Scientist: The target is CutA1, a divalent ion tolerance protein from Nitratidesulfovibrio.

Target sequence: MAVIVYMTAPNPEEAERIGRILVERRLAACVNVLGSIRSIYHWAGDIQTETETAFIAKTTDALVPALTEAVLQLHPYEVPCVATLPITGGSAAFLGWIDEVTRKEP

Starting minibinder: NEFARLLEDAISNPHTRKEDAEQFRAILEAYRRGDYKRAAELLAYMYENSEGKVRRAAAKLQRLLAQ

A model of the two together, with the target as the first chain:
């Protein structure tokens, strides 16, 4: 089952670094670095508004645990954002490619 | 207590860098063992060497510790 893994990073350089490693290890079929976002959140008693970078991985649900562990080790944040969204459909060729690429050895 | 609560929030927050979380943990550990002088020293260092939200948090924590 194909999934999108939504992630954030402090800047595009970190998102690209992490994304490259995920693809190299075949933990993701591809990674898209979506660009700049404004994050609004409670932090240490105040509301912060900060610029971050959003990026996504396209992979299989079976690989999510290994992908998550890799991101936890690579990420500059103590508790990084890693959240999955199911892909409920799409072109058969594209979905098949995700499965094919992630079955191969790195 | 508010001092410890704010530090625990910062340590576990998904927007905190590992290096900052480590410094916050050292401050919290000093505070919990009653070593307020050490906690104040660590906070002063963090204030001088940080920017943005981390620097603002260090200043807020300094004020709370002084109470």
């Amino acid at each position: 089952m194909a999934v999108i893994v939504y992630m954030t990073a402090p800047n595009p350089e970190e998102a690209e670094r992490i994304g490259r490693i995920l693809v190299e290890r075949r933990l993701a079929a591809c990674v898209n670095v979506l660009g700049s976002i404004r994050s609004i959140y409670h932090w240490a008693g105040d509301i912060q508004t900060e610029t971050e970078t959003a990026f996504i991985a396209k992979t299989t649900d079976a690989l999510v645990p290994a992908l998550t562990e890799a991101v936890l080790q690579l990420h500059p944040y103590e508790v990084p954002c890693v959240a999955t969204l199911p892909i409920t459909g799409g072109s058969a060729a594209f979905l098949g490619w995700i499965d094919e690429v992630t079955r191969k050895e790195p | 207590n508010e001092f410890a609560r704010l530090l625990e929030d910062a340590i576990s927050n998904p927007h905190t860098r590992k290096e900052d979380a480590e410094q916050f943990r050292a401050i919290l550990e000093a505070y919990r063992r009653g070593d307020y002088k050490r906690a104040a020293e660590l906070l002063a260092y963090m204030y001088e060497n940080s920017e943005g939200k981390v620097r603002r948090a260090a200043a807020k924590l300094q004020r709370l510790l002084a109470q």

Colleague: All structures and binding effects here are computed, not measured.

Scientist: What happens with leucine in place of the binder's Ala10 and glutamate in place of Lys53? Both original residues touch target Trp43, and the lysine also meets Gln48 and hydrogen-bonds to Tyr41.

Colleague: The pair is predicted to impair binding, so the starting design remains the incumbent. No reliable pose emerges. Crowding at Trp43 or the reversed charge could be responsible.

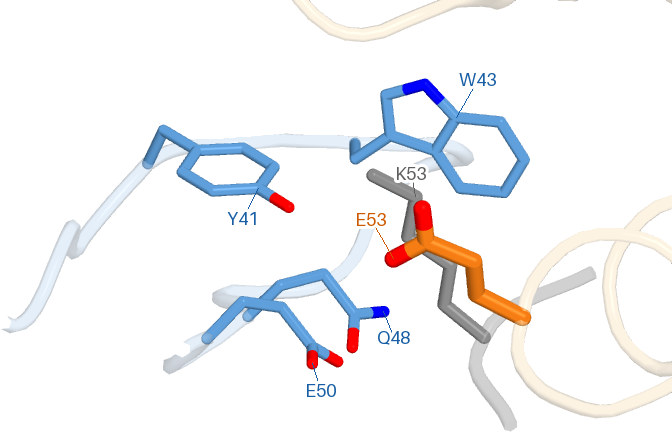
Glutamate replacing binder Lys53 near target Tyr41, Trp43, Gln48 and Glu50, with the old side chain gray, the new one orange and target residues blue. These views use one predicted model apiece and draw its polar contacts as dashes; the text counts only contacts that most of the models share.

Scientist: And tyrosine in place of Leu6, with valine in place of His15? The leucine rests against target Ala44, the histidine against Tyr41.

Colleague: That ranks lower. The binder's placement is uncertain, so contacts cannot tell us which change matters.

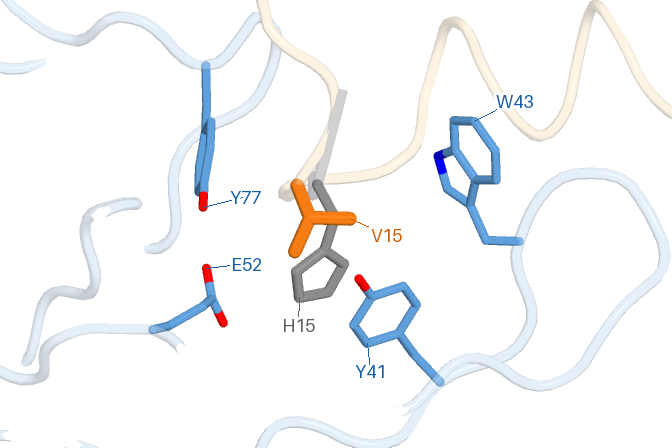
Valine replacing binder His15, near target Tyr41, Trp43, Glu52 and Tyr77.

Scientist: Suppose we put tryptophan in place of Ala10 and tyrosine in place of Lys53, both neighbors of target Trp43?

Colleague: That is predicted to be severely damaging, and leaves no trustworthy pose. Two large rings may not fit around Trp43.

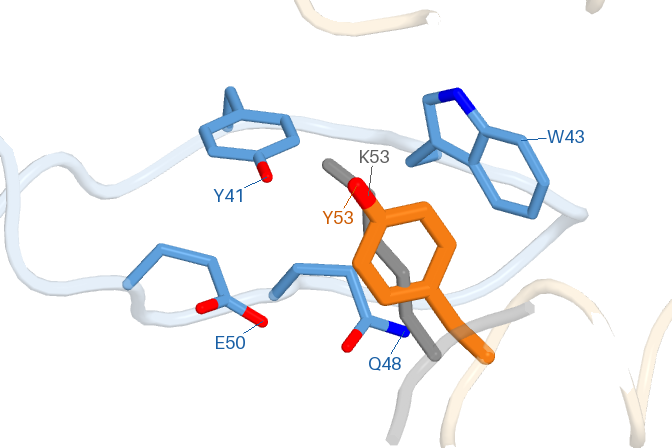
Tyrosine replacing binder Lys53, near target Tyr41, Trp43, Gln48 and Glu50.

Scientist: What about just methionine in place of His15, the loop residue against target Tyr41?

Colleague: It is expected to hurt. The model cannot settle on a pose, but a flexible chain may be a poorer partner for Tyr41 than a flat ring.

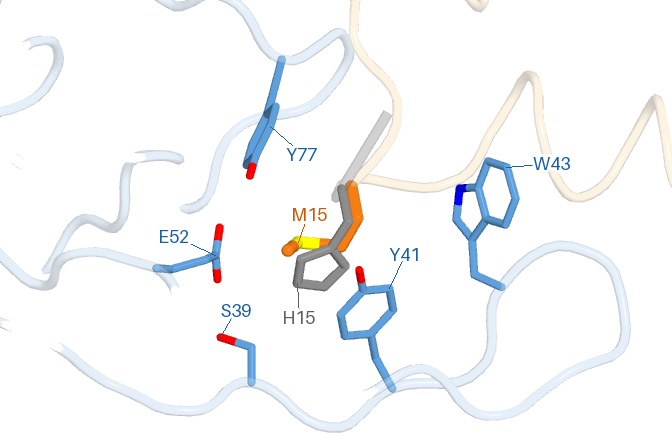
Methionine replacing binder His15, near target Ser39, Tyr41, Trp43, Glu52 and Tyr77.

Scientist: And phenylalanine in place of that same His15?

Colleague: It is predicted to be tolerated, ranking about level, and the incumbent stays. The ring touches target Ser39, Tyr41 and Glu52, and binder Lys53 gains a salt bridge to Glu50. However, binder Ala10 loses Trp43 and Arg17 loses Pro10, so gains and losses may cancel.

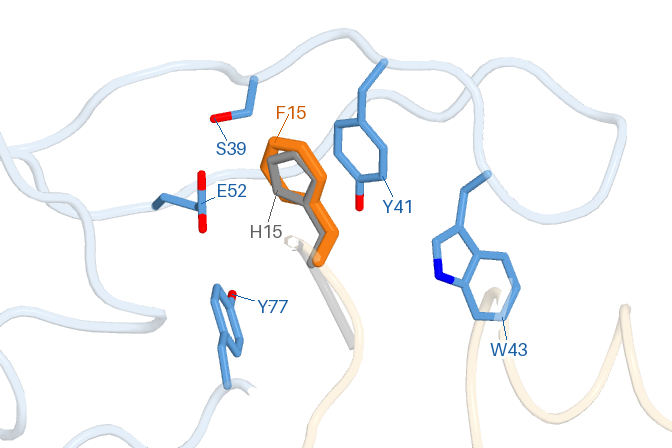
Phenylalanine replacing binder His15, near target Ser39, Tyr41, Trp43, Glu52 and Tyr77.

Scientist: How does leucine in place of Lys53 fare, with glutamine in place of Arg56? The lysine hydrogen-bonds to target Tyr41, the arginine to Gln48.

Colleague: The round ranks lower, without a dependable pose. Leucine cannot make the lysine's hydrogen bond, and both changes remove positive charge near an acidic stretch of the target. Either effect might contribute.

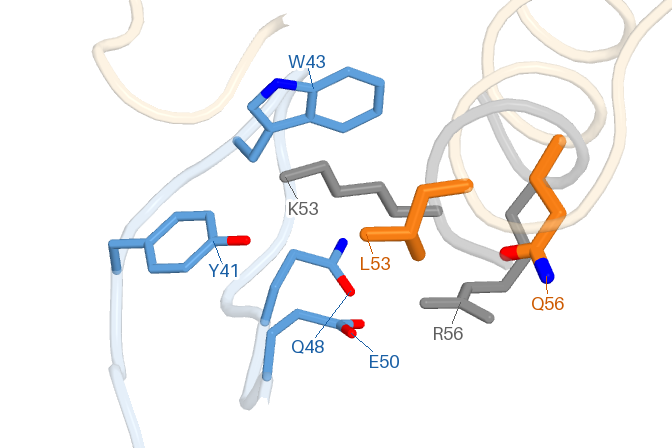
Leucine and glutamine replacing binder Lys53 and Arg56, near target Tyr41, Trp43, Gln48 and Glu50.

Scientist: Consider alanine in place of Ser12, which only grazes target Val79, plus tyrosine in place of Lys53, the partner of Tyr41.

Colleague: Together they are predicted to impair binding. Ala12 still grazes Val79. Tyr53 lies against target Trp43, Gln48 and Glu50 but lacks the hydrogen bond to Tyr41, while binder Lys18 loses its packing against Pro76. I suspect the missing lysine, though it is not changed alone.

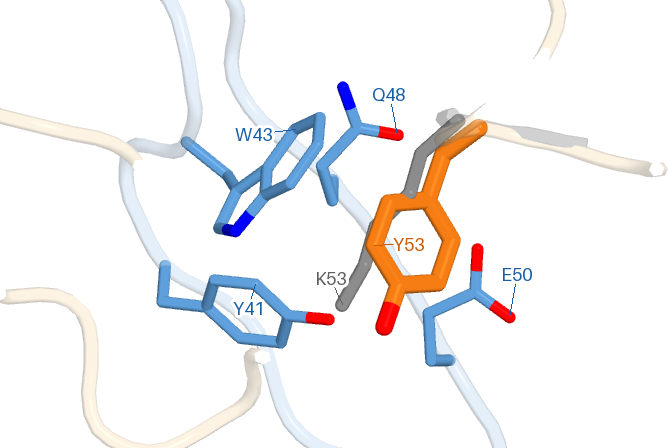
Tyrosine replacing binder Lys53, beside target Tyr41, Trp43, Gln48 and Glu50.

Scientist: Binder Asp9 hydrogen-bonds to the backbone of target Ala44. What does leucine in its place do?

Colleague: It is expected to hurt. Leucine only brushes Ala44 and Gly45. Binder His15 gains a hydrogen bond to Glu52, but packing is lost between binder Ala10 and Trp43, Arg17 and Pro10, and Lys18 and Pro76. The aspartate's bond probably helps seat the binder.

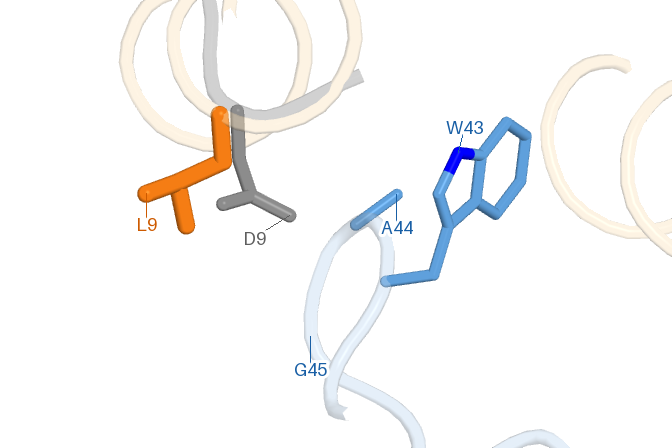
Leucine replacing binder Asp9, near target Trp43, Ala44 and Gly45.

Scientist: And proline in place of Arg17, which lies against target Pro10 and Tyr77?

Colleague: That ranks lower. The proline keeps Tyr77 but not Pro10. It may cover too little surface, or constrain the binder's loop awkwardly.

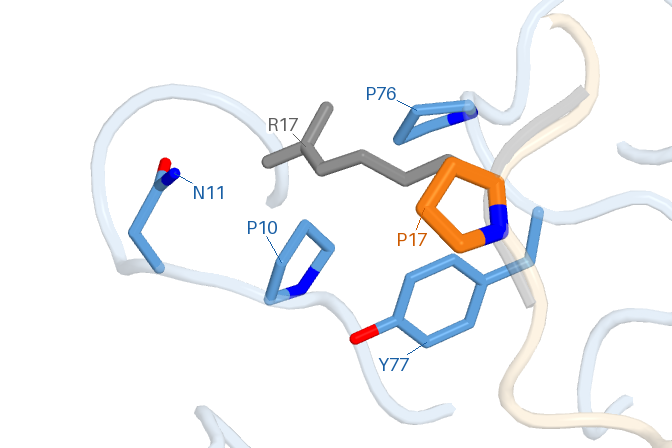
Proline replacing binder Arg17, near target Pro10, Asn11, Pro76 and Tyr77.

Scientist: What about glutamine in place of Leu6, against target Ala44, alongside tyrosine in place of Lys53, by Tyr41?

Colleague: This is predicted to be damaging, and the pose is unresolved. Every round replacing Lys53 has ranked lower, which suggests it matters, although each includes a second change.

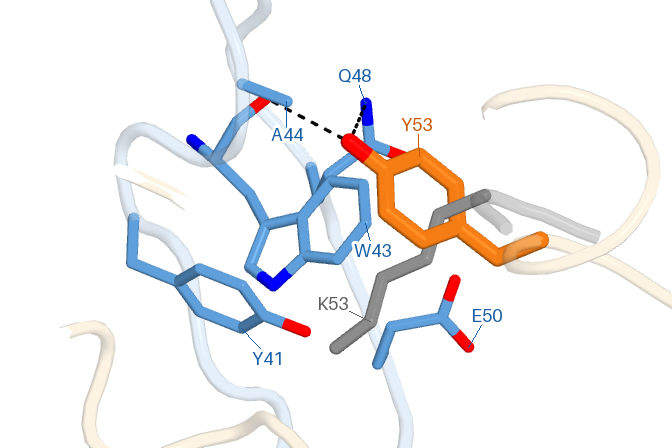
Tyrosine replacing binder Lys53, near target Tyr41, Trp43, Ala44, Gln48 and Glu50.

Scientist: Take phenylalanine in place of His15 and isoleucine in place of Arg17. The old residues touch target Tyr41, and Pro10 and Tyr77, respectively.

Colleague: Predicted binding is essentially unchanged, so the incumbent holds. Phe15 again spans target Ser39, Tyr41 and Glu52, and Ile17 touches Pro76 and Tyr77. Binder Lys53 gains the Glu50 salt bridge, while Lys18 loses packing against Pro76. Position 17 apparently does not need a charge.

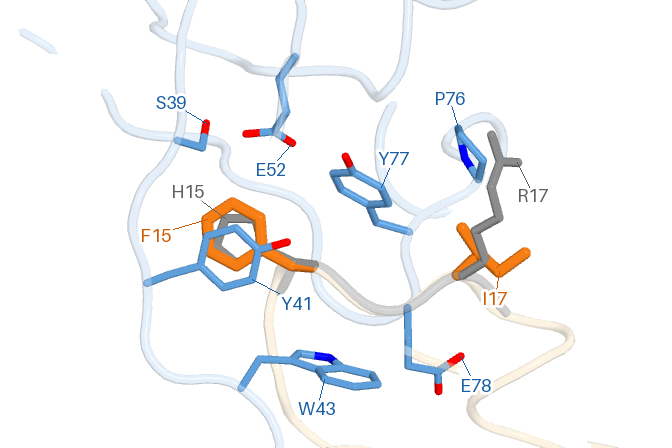
Phenylalanine and isoleucine replacing binder His15 and Arg17, near target Ser39, Tyr41, Trp43, Glu52, Pro76, Tyr77 and Glu78.

Scientist: And phenylalanine in place of Arg17, beside target Pro10 and Tyr77, with valine in place of Ala21, which touches Glu78?

Colleague: The pair is predicted to improve binding and becomes the incumbent. Phe17 keeps Pro10 and Tyr77 and adds Pro76, while Val21 stays against Glu78. Aromatic rings pack well against prolines, a plausible explanation, but the valine may contribute too.

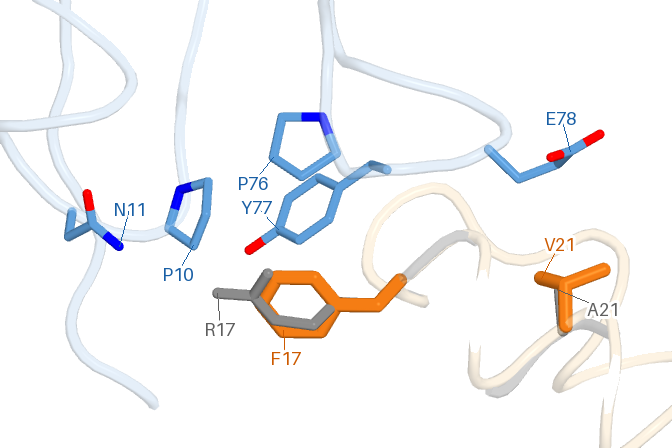
Phenylalanine and valine replacing binder Arg17 and Ala21, near target Pro10, Asn11, Pro76, Tyr77 and Glu78.

Scientist: What follows from tryptophan in place of Pro14 and alanine in place of Phe24? The proline contacts target Val79, the phenylalanine Trp43.

Colleague: The design ranks far lower, with no credible pose. Losing Phe24 could strip support from Trp43 and the binder's own core, and tryptophan could crowd the loop.

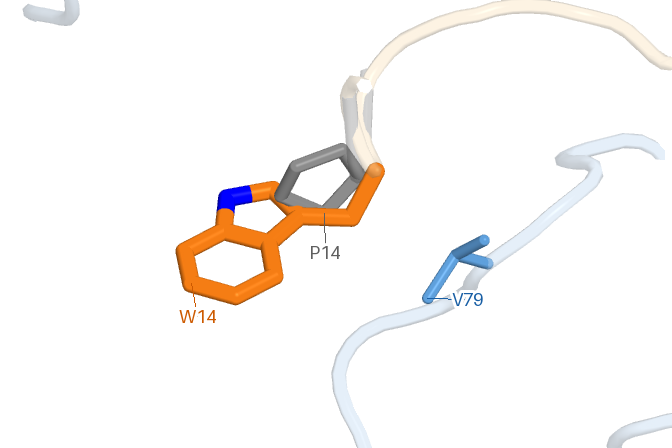
Tryptophan replacing binder Pro14, near target Val79.

Scientist: How about methionine in place of Leu6 and tryptophan in place of Phe17? Those touch target Ala44 and the patch of Pro10, Pro76 and Tyr77, respectively.

Colleague: They are predicted to be tolerated, but do not displace the incumbent. Both keep the same partners, and binder Lys60 loses its salt bridge to Asp46. The larger ring seems to find nothing extra to cover.

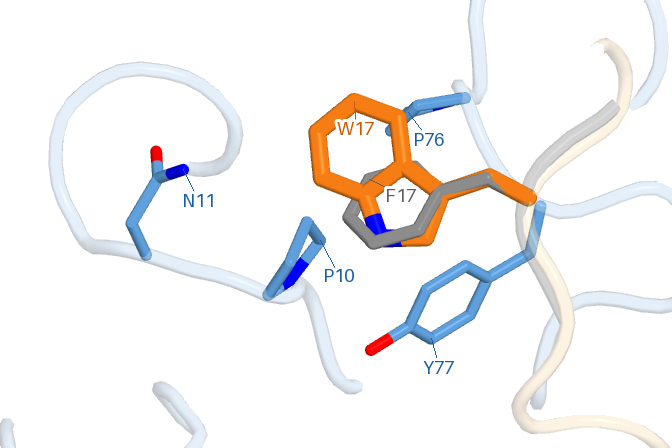
Tryptophan replacing binder Phe17, near target Pro10, Asn11, Pro76 and Tyr77.

Scientist: Binder Ala57 sits in the fourth helix against target Trp43. What about leucine in its place?

Colleague: It is predicted to be advantageous and joins the incumbent. Leucine keeps Trp43 and reaches Ala44, probably filling nonpolar space that alanine leaves open. The gain comes despite binder Arg25 losing its salt bridge to Glu78.

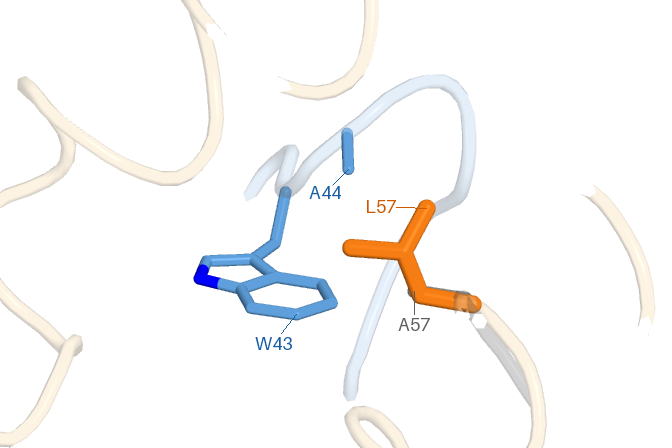
Leucine replacing binder Ala57, near target Trp43 and Ala44.

Scientist: Now tyrosine in place of His15, by target Tyr41, and leucine in place of Lys18? The lysine hydrogen-bonds to the backbones of target Leu72, Gln73 and His75, and lies along Pro76, Tyr77 and Glu78.

Colleague: That is expected to hurt greatly. Tyr15 touches Tyr41 and Glu52. Leu18 keeps a main-chain hydrogen bond to Pro76 and contact with Glu78, but loses the rest. Lysine's amino group suits the exposed carbonyls at the end of a target helix, so its loss is the likelier cause, though tyrosine is not tested separately.

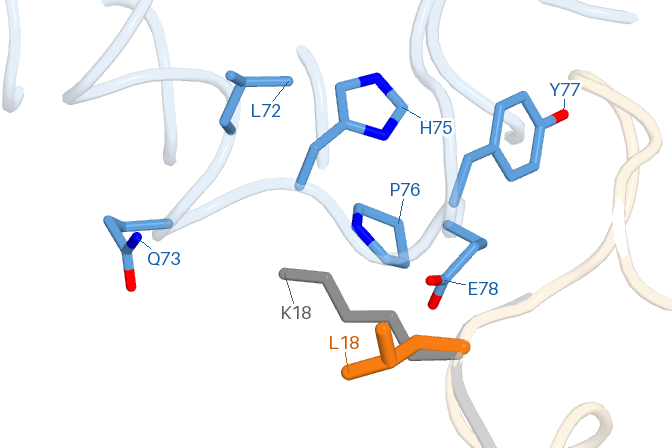
Leucine replacing binder Lys18, near target Leu72, Gln73, His75, Pro76, Tyr77 and Glu78.

Scientist: And glycine in place of Pro14, which contacts target Val79, with phenylalanine in place of His15, against Tyr41?

Colleague: This ranks higher and becomes the incumbent. Gly14 only skims target Tyr77 and Val79, while Phe15 covers Ser39, Tyr41 and Glu52. Phenylalanine alone is neutral in the starting design, so glycine may let the loop seat it better, or the changes adopted since may matter.

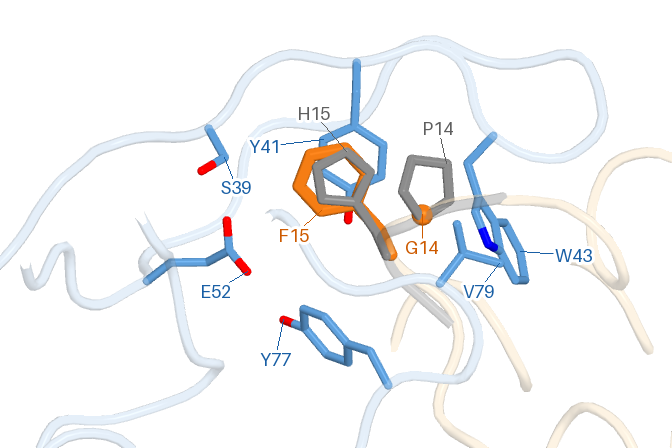
Glycine and phenylalanine replacing binder Pro14 and His15, near target Ser39, Tyr41, Trp43, Glu52, Tyr77 and Val79.

Scientist: Which design is best overall?

Colleague: That one, carrying Gly14, Phe15, Phe17, Val21 and Leu57. It ranks far above the start, with a confidently predicted interface.

Its sequence: NEFARLLEDAISNGFTFKEDVEQFRAILEAYRRGDYKRAAELLAYMYENSEGKVRRLAAKLQRLLAQ

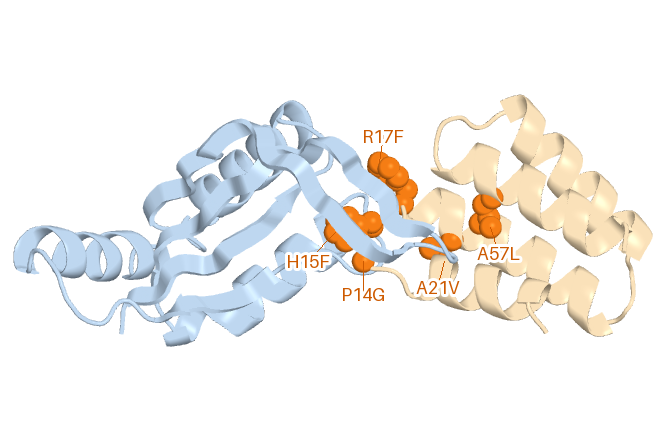
The whole final complex, with the target pale blue, the binder pale orange and side chains that differ from the start as orange spheres.

Scientist: So what does this target want from a binder?

Colleague: The predictions favor enclosing target Trp43 with binder Ala10, Phe24, Val54 and Leu57, while Thr16 hydrogen-bonds to it. They also favor aromatic rings at binder position 15, against Tyr41, and 17, against Pro10, Pro76 and Tyr77, here accompanied by Gly14 and Val21.

Polar anchors appear worth keeping: binder Asp9 and Asn13 bond to the target backbone at Ala44 and His42, Lys18 to the helix end around Leu72 and His75, Lys53 to Tyr41, and Arg56 to Gln48.

The predictions discourage leucine at position 9, methionine at 15 and proline at 17. With less certainty, since those changes come in pairs, they also argue against replacing Lys18 or Lys53, shrinking Phe24, or adding bulk at 10 or 14.